The target is UPF0102 protein HY58_16290, from Flavihumibacter.

Target sequence: MRIHLDTGRSGEKLAAEWLSQRGYTILACNWKYGRKEIDIIASLDNILHFIEVKTRRGHGFGMPEEQVTRKKLKNIKTAAEAYLETFPQWRRVQFDIVSIIYAPGGHNIQLLEDIS

Starting minibinder sequence: QNEIEEIYKQRQNAQQQMQKNFQELQKLRKKAKKSGDDKEFTPEERELYQQIKKSMQQLLELNKKFLKALEEERRKEKQ

The two are predicted to dock like this:
Amino acid sequence: MRIHLDTGRSGEKLAAEWLSQRGYTILACNWKYGRKEIDIIASLDNILHFIEVKTRRGHGFGMPEEQVTRKKLKNIKTAAEAYLETFPQWRRVQFDIVSIIYAPGGHNIQLLEDIS
Amino acid sequence: QNEIEEIYKQRQNAQQQMQKNFQELQKLRKKAKKSGDDKEFTPEERELYQQIKKSMQQLLELNKKFLKALEEERRKEKQ
């Protein structure tokens, strides 16, 4: 039965909740710098994570949607640099992907760490 | 149930406040950079920065409460 624990329609809300349950502190969602955006900024164990959320419906190996293009990664890094100008105390940063796969009966969430 | 929902709401409010203050601080820093008067934070900029740090600490504490509430709910389900 579906209840109030449903995070709604946004894959980004689902990802943030999933990360929180794994111990991450969510610092920002949909962080904007000019026309660039970082889906989630979070911390865990003194590491600052810049996270891209990817969603898709079902399926097999090597789906291109699980990969972040080099251009997208460059854009995320540019936005992250702007964030870090305000908080230069962060010495350890990491870029990750949270992949959400929707299928009959629910969803599956994967964390792809350190994609830089 | 209500505890987890309350913590979630408090977390969302703190995130929104932090993001608002961060965006305002960035606007002020851009203006200071344009005018060449960007060497030190102004009192307004320092207040925004302190509020951002307070929100960050609040989020850390709320996340600890959230994890604890989840574990307690799981323990109740096993009884």

Every structure and effect here is computed rather than measured, and each outcome comes from comparing predicted interfaces.

We begin with Q to R at position 26, in the binder's first helix, where the glutamine only grazes the target's A82 and T86. The result is a predicted loss. The candidate has no dependable placement on the target, so we cannot read new contacts, though a longer, charged side chain may be hard to accommodate here. The starting design remains our baseline, the best so far.

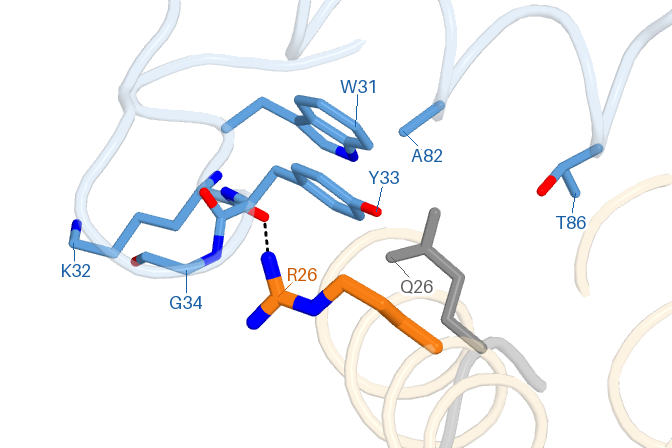
Q to R at position 26 near the target's W31, A82 and T86, with the old side chain in gray, the new one in orange and target residues in blue. In every panel, a dashed line is a polar contact in that particular model; the description keeps to bonds found in a majority of the models.

Now take M to W at position 18 of the same helix, where the methionine lightly brushes the target's L27 and Y83. The modelled interaction gets weaker, and the pose becomes uncertain. Perhaps a broad, rigid indole cannot fit where a flexible chain does.

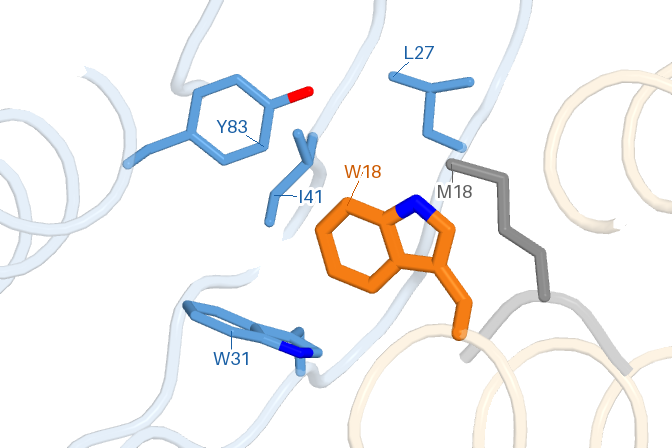
M to W at position 18, with the target's L27, W31 and Y83.

Back at the glutamine that skims the target's A82 and T86, we try Q to N at position 26. This substitution is predicted to be harmful, with no reliable pose to inspect. A shorter amide and a longer cation both do worse, which suggests that glutamine's reach and neutrality matter, although its faint contacts do not explain why.

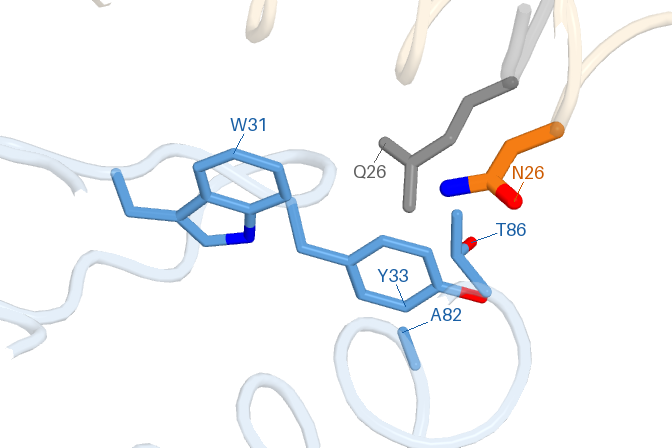
Q to N at position 26, with the target's W31, A82 and T86.

Over in the binder's second helix, consider L to Y at position 70. The leucine rests against the target's Q21. We get a large predicted gain, and this candidate becomes the baseline.

The tyrosine also lies against Q21. Elsewhere, the binder's L67 picks up the target's G23, while the binder's N63 gives up a hydrogen bond to the backbone of the target's Y24. A ring with a polar tip plausibly suits a glutamine better than leucine does, though a small shift of the helix may contribute too.

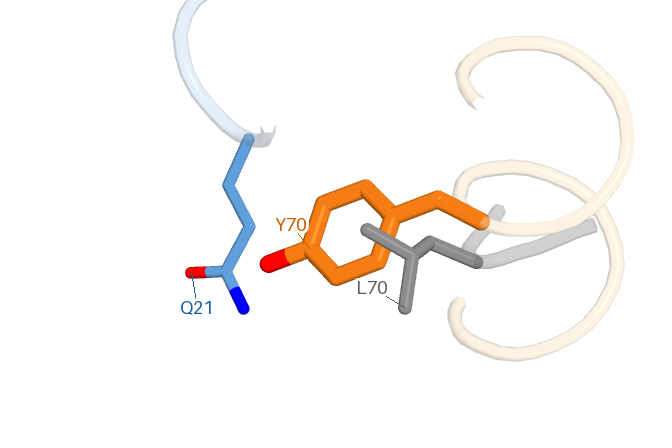
L to Y at position 70, beside the target's Q21.

What about N to H at position 63? In our new baseline, this asparagine hydrogen-bonds to the backbone of the target's G23 and to T25, against which it also nestles. The modelled interaction becomes much weaker, and no trustworthy arrangement emerges. Histidine can make hydrogen bonds, but its bulkier ring probably cannot reproduce the geometry of the small amide.

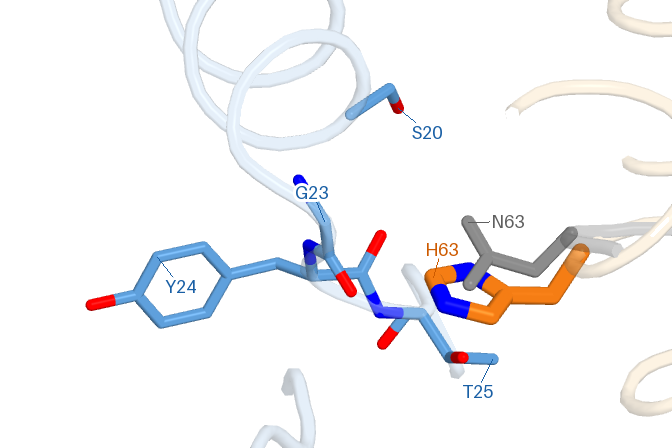
N to H at position 63, laid onto the earlier design's pose, with the target's G23, Y24 and T25.

One turn back along the helix comes L to A at position 59, where the leucine meets the target's L27. The predicted loss is large, and the binder's placement is left in doubt. Alanine's methyl group is presumably too short to sustain that hydrophobic contact.

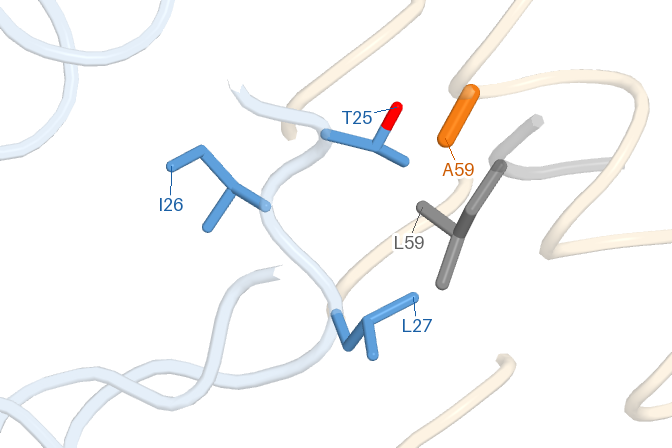
L to A at position 59, with the target's T25, I26 and L27.

The next candidate has Y to I at position 49, earlier in the second helix. The tyrosine makes only a glancing contact with the target's T86. This is predicted to be harmful. Yet the isoleucine sits more snugly against T86, the binder's K53 reaches the target's F87, and the binder's M56 reaches the target's L27. The contacts do not account for the result, a reminder that adding them need not improve a design.

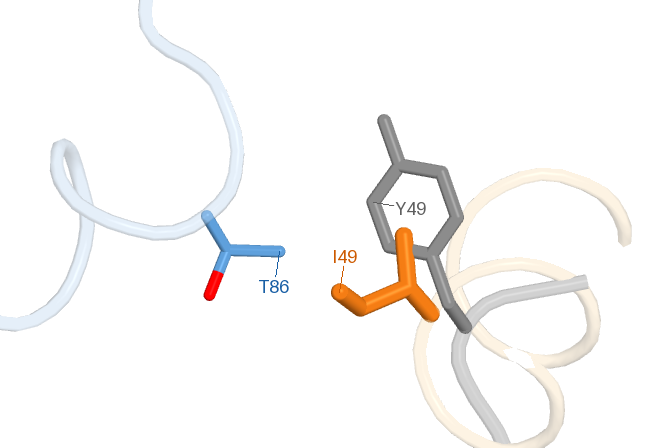
Y to I at position 49, beside the target's T86.

Returning to the first helix, we try F to H at position 22. The phenylalanine lies among the target's W31, Y83, T86 and F87. Here the modelled interaction weakens. Histidine keeps all those neighbours, and the binder's Q26 gains a contact with the target's W31. The difference is therefore likely to be chemical, with a smaller, more polar ring offering less hydrophobic surface to this aromatic patch.

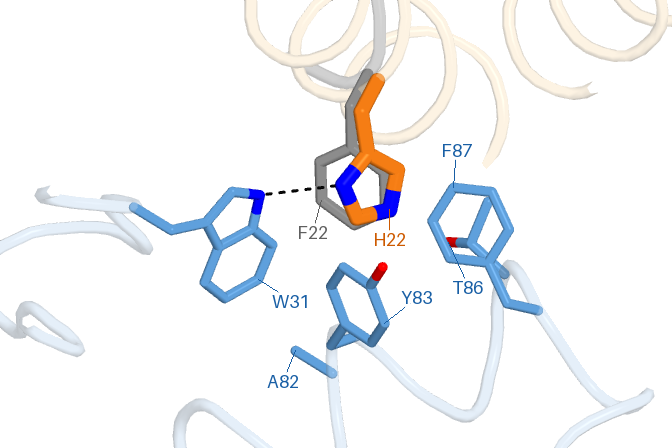
F to H at position 22, among the target's W31, Y83, T86 and F87.

Facing part of that patch from the second helix is a methionine that leans on the target's F87, and the substitution is M to R at position 56. It is predicted to be very harmful, and the complex no longer settles into a credible pose. A likely reason is the cost of bringing a charged group into a hydrophobic contact.

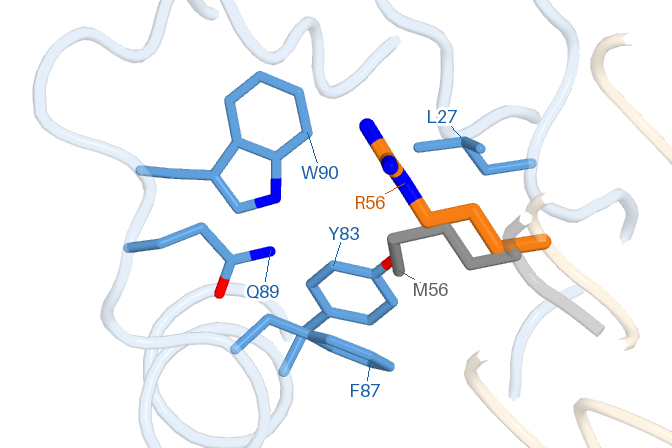
M to R at position 56, with the target's L27, Y83, F87 and W90.

Now consider F to Y at position 22, again replacing the ring surrounded by the target's W31, Y83, T86 and F87. The outcome is a predicted gain, so we carry Y22 forward alongside Y70.

The tyrosine keeps the target's W31 and T86 but trades Y83 and F87 for Y33. Its neighbours on the binder adjust as well: M18 moves from the target's L27 to W31, Q23 hydrogen-bonds to the backbone of the target's K32, and M56 meets the target's L27. Unlike histidine, tyrosine retains a full six-membered ring, and its hydroxyl may encourage a better seating along the target's strand from W31 to Y33.

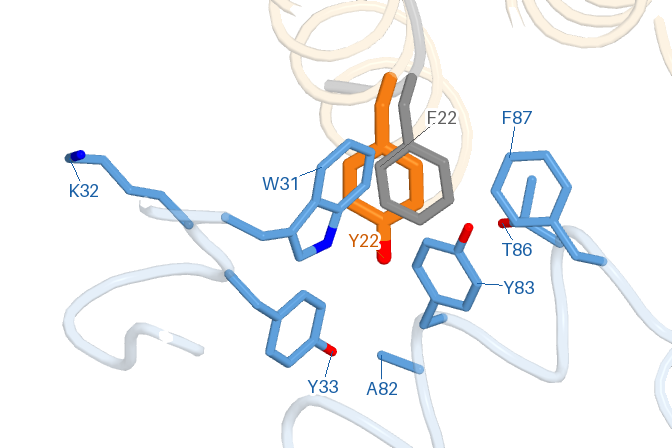
F to Y at position 22, with the target's W31, Y33, Y83, T86 and F87.

At the other end of the interface, we test F to H at position 66. This phenylalanine covers S20 and Q21 on a target helix. A large predicted loss follows, with no convincing pose. Although those target residues are polar, what they seem to need here is a broad nonpolar face to lie against, which histidine supplies poorly.

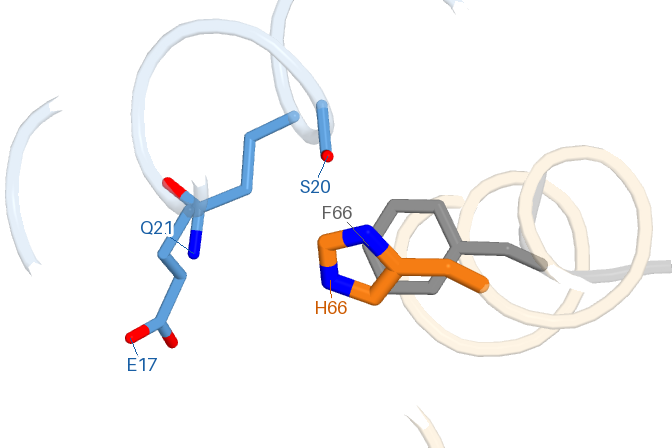
F to H at position 66, with the target's E17, S20 and Q21.

Then we have L to I at position 59, an exchange of isomers at the leucine touching the target's L27. The modelled interaction gets far weaker. Isoleucine still reaches L27, and the binder's Y8 gains a contact with the target's K13. However, the binder's M18 loses the target's W31, and the binder's N63 loses its hydrogen bond to the backbone of the target's G23. Branching closer to the backbone may nudge the binder out of register. Taken with the alanine result, this suggests that both leucine's size and its shape count.

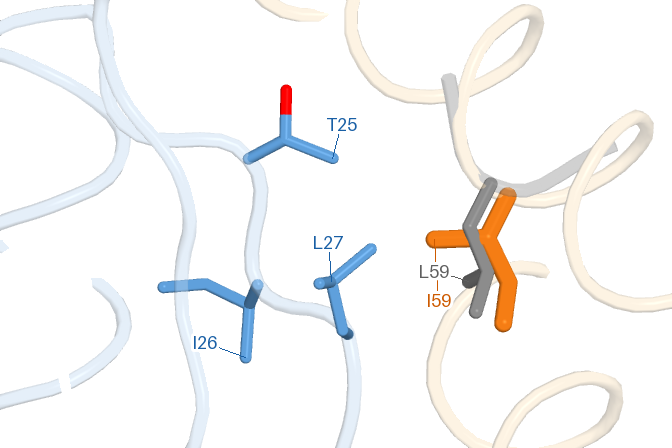
L to I at position 59, with the target's T25, I26 and L27.

Early in the first helix, we make R to Y at position 11. The arginine hydrogen-bonds to the target's S20 and lies along I26. The substitution is predicted to be severely harmful, and we cannot say where the binder would sit. Arginine combines a flexible nonpolar stem with a hydrogen-bonding tip, and a stiff ring probably cannot serve both partners.

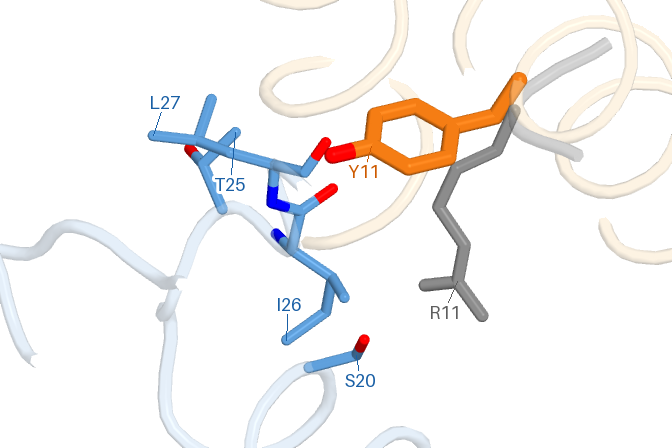
R to Y at position 11, laid onto the earlier design's pose, with the target's S20 and I26.

Our next candidate carries I to M at position 52, in the second helix, where the isoleucine abuts the target's F87. The modelled interaction gets stronger, and M52 joins the two tyrosines in the baseline. Methionine keeps the F87 contact, while the binder's M56 lets go of the target's L27. No new partner explains the gain, but a slender, flexible chain may mould itself to the aromatic ring better than a branched one.

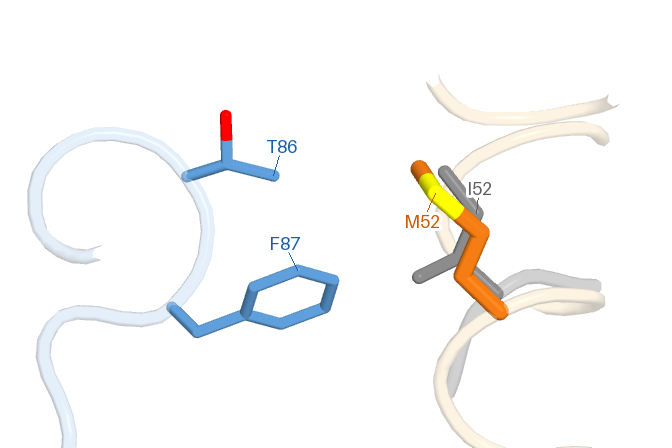
I to M at position 52, with the target's T86 and F87.

Further along that helix is L to F at position 60, replacing a leucine that sits against the target's T25. This brings a large predicted loss and an unreliable pose. The space over that strand may simply be too shallow for a phenyl ring.

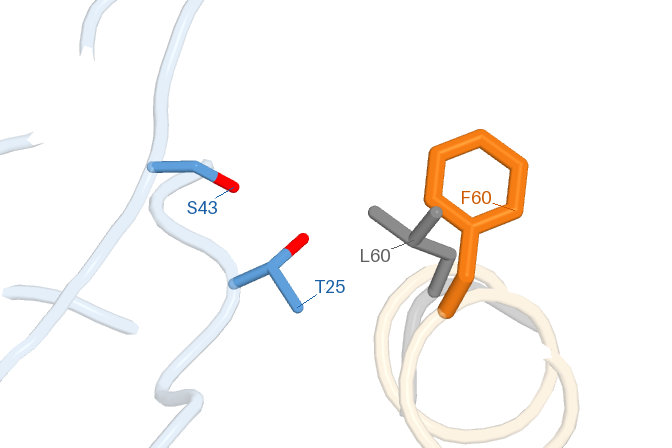
L to F at position 60, laid onto the earlier design's pose, with the target's T25 and S43.

In the first helix, take Q to N at position 19. The glutamine contacts the target's W31 and K32 and hydrogen-bonds to the K32 backbone. The substitution is predicted to be harmful. Asparagine still touches W31 but loses K32, hydrogen bond included. With one methylene fewer, the same amide apparently falls short of its partner.

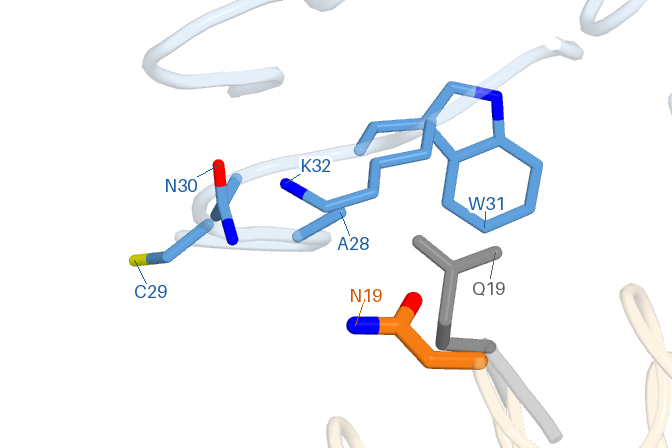
Q to N at position 19, with the target's N30, W31 and K32.

We revisit the methionine beside the target's F87 with M to W at position 52. The modelled interaction is much weaker, and no well-defined complex results. Since methionine outperforms both isoleucine and tryptophan, this site seems to reward an adaptable hydrophobic chain more than sheer bulk.

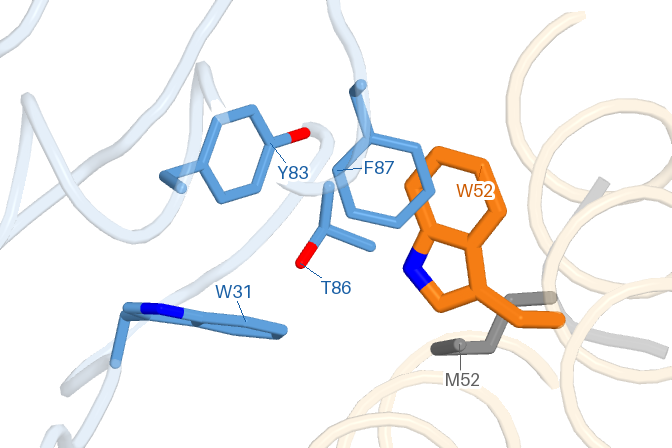
M to W at position 52, laid onto the earlier design's pose, with the target's W31, Y83 and F87.

Now try M to L at position 18, where the methionine currently touches the target's W31 and F87. This is predicted to be harmless, with essentially no change, and the baseline keeps its methionine. Leucine holds W31 but not F87, and the binder's L60 loses the target's T25. A hydrophobic side chain of similar size seems adequate here, whereas the much larger tryptophan did worse in the starting design.

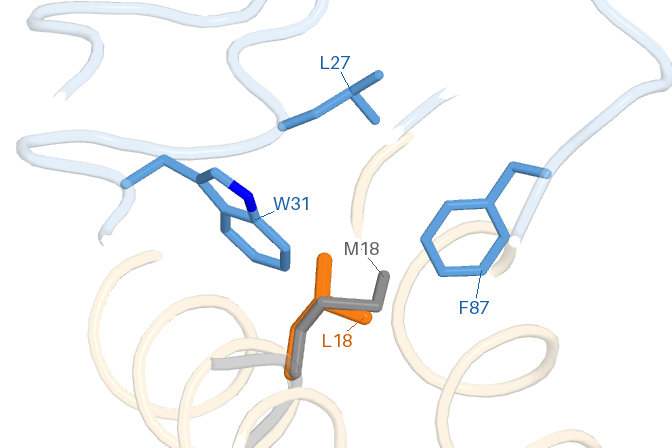
M to L at position 18, with the target's L27, W31 and F87.

The best design overall thus combines L to Y at position 70, F to Y at position 22 and I to M at position 52. Its interface is predicted with confidence and represents a large predicted gain over the start.

Final sequence: QNEIEEIYKQRQNAQQQMQKNYQELQKLRKKAKKSGDDKEFTPEERELYQQMKKSMQQLLELNKKFLKAYEEERRKEKQ

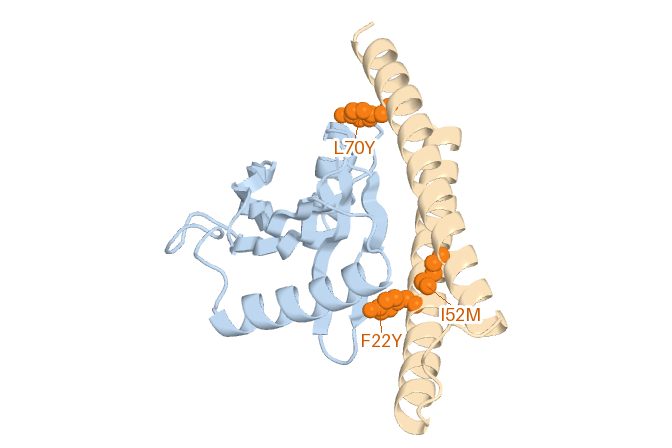
The whole final complex, with the target in pale blue, the binder in pale orange and the side chains that differ from the start as orange spheres.

So what does this target want from a binder? Around the target's W31, Y33, T86 and F87, the predictions favor well-fitted aromatic and hydrophobic side chains: tyrosine at binder position 22, methionine at 52 and 56, and methionine or leucine at 18. They also favor keeping the binder's Y49 and Q26, which in the final model respectively touch and hydrogen-bond to the target's T86.

Along the target's T25 to L27, they favor leucine at binder positions 59 and 60. Around the target's S20 and Q21, they favor broad rings, with phenylalanine at binder position 66 and tyrosine at 70, the latter hydrogen-bonding to Q21 in the final model.

The polar anchors appear to need the right reach and shape: the binder's R11 for the target's S20, its Q19 for the target's K32 backbone, and its N63 for the target's G23 backbone and T25. The binder's Y8 and Q15 also hydrogen-bond to the target's E17 and I26 backbone, respectively, but neither has been varied.

What the predictions disfavor, in the binder, is larger rings at 18, 52 and 60, a ring in place of the anchors at 11 and 63, histidine at 22 and 66, arginine at 26 and 56, shortened side chains at 19, 26 and 59, and isoleucine at 49 and 59.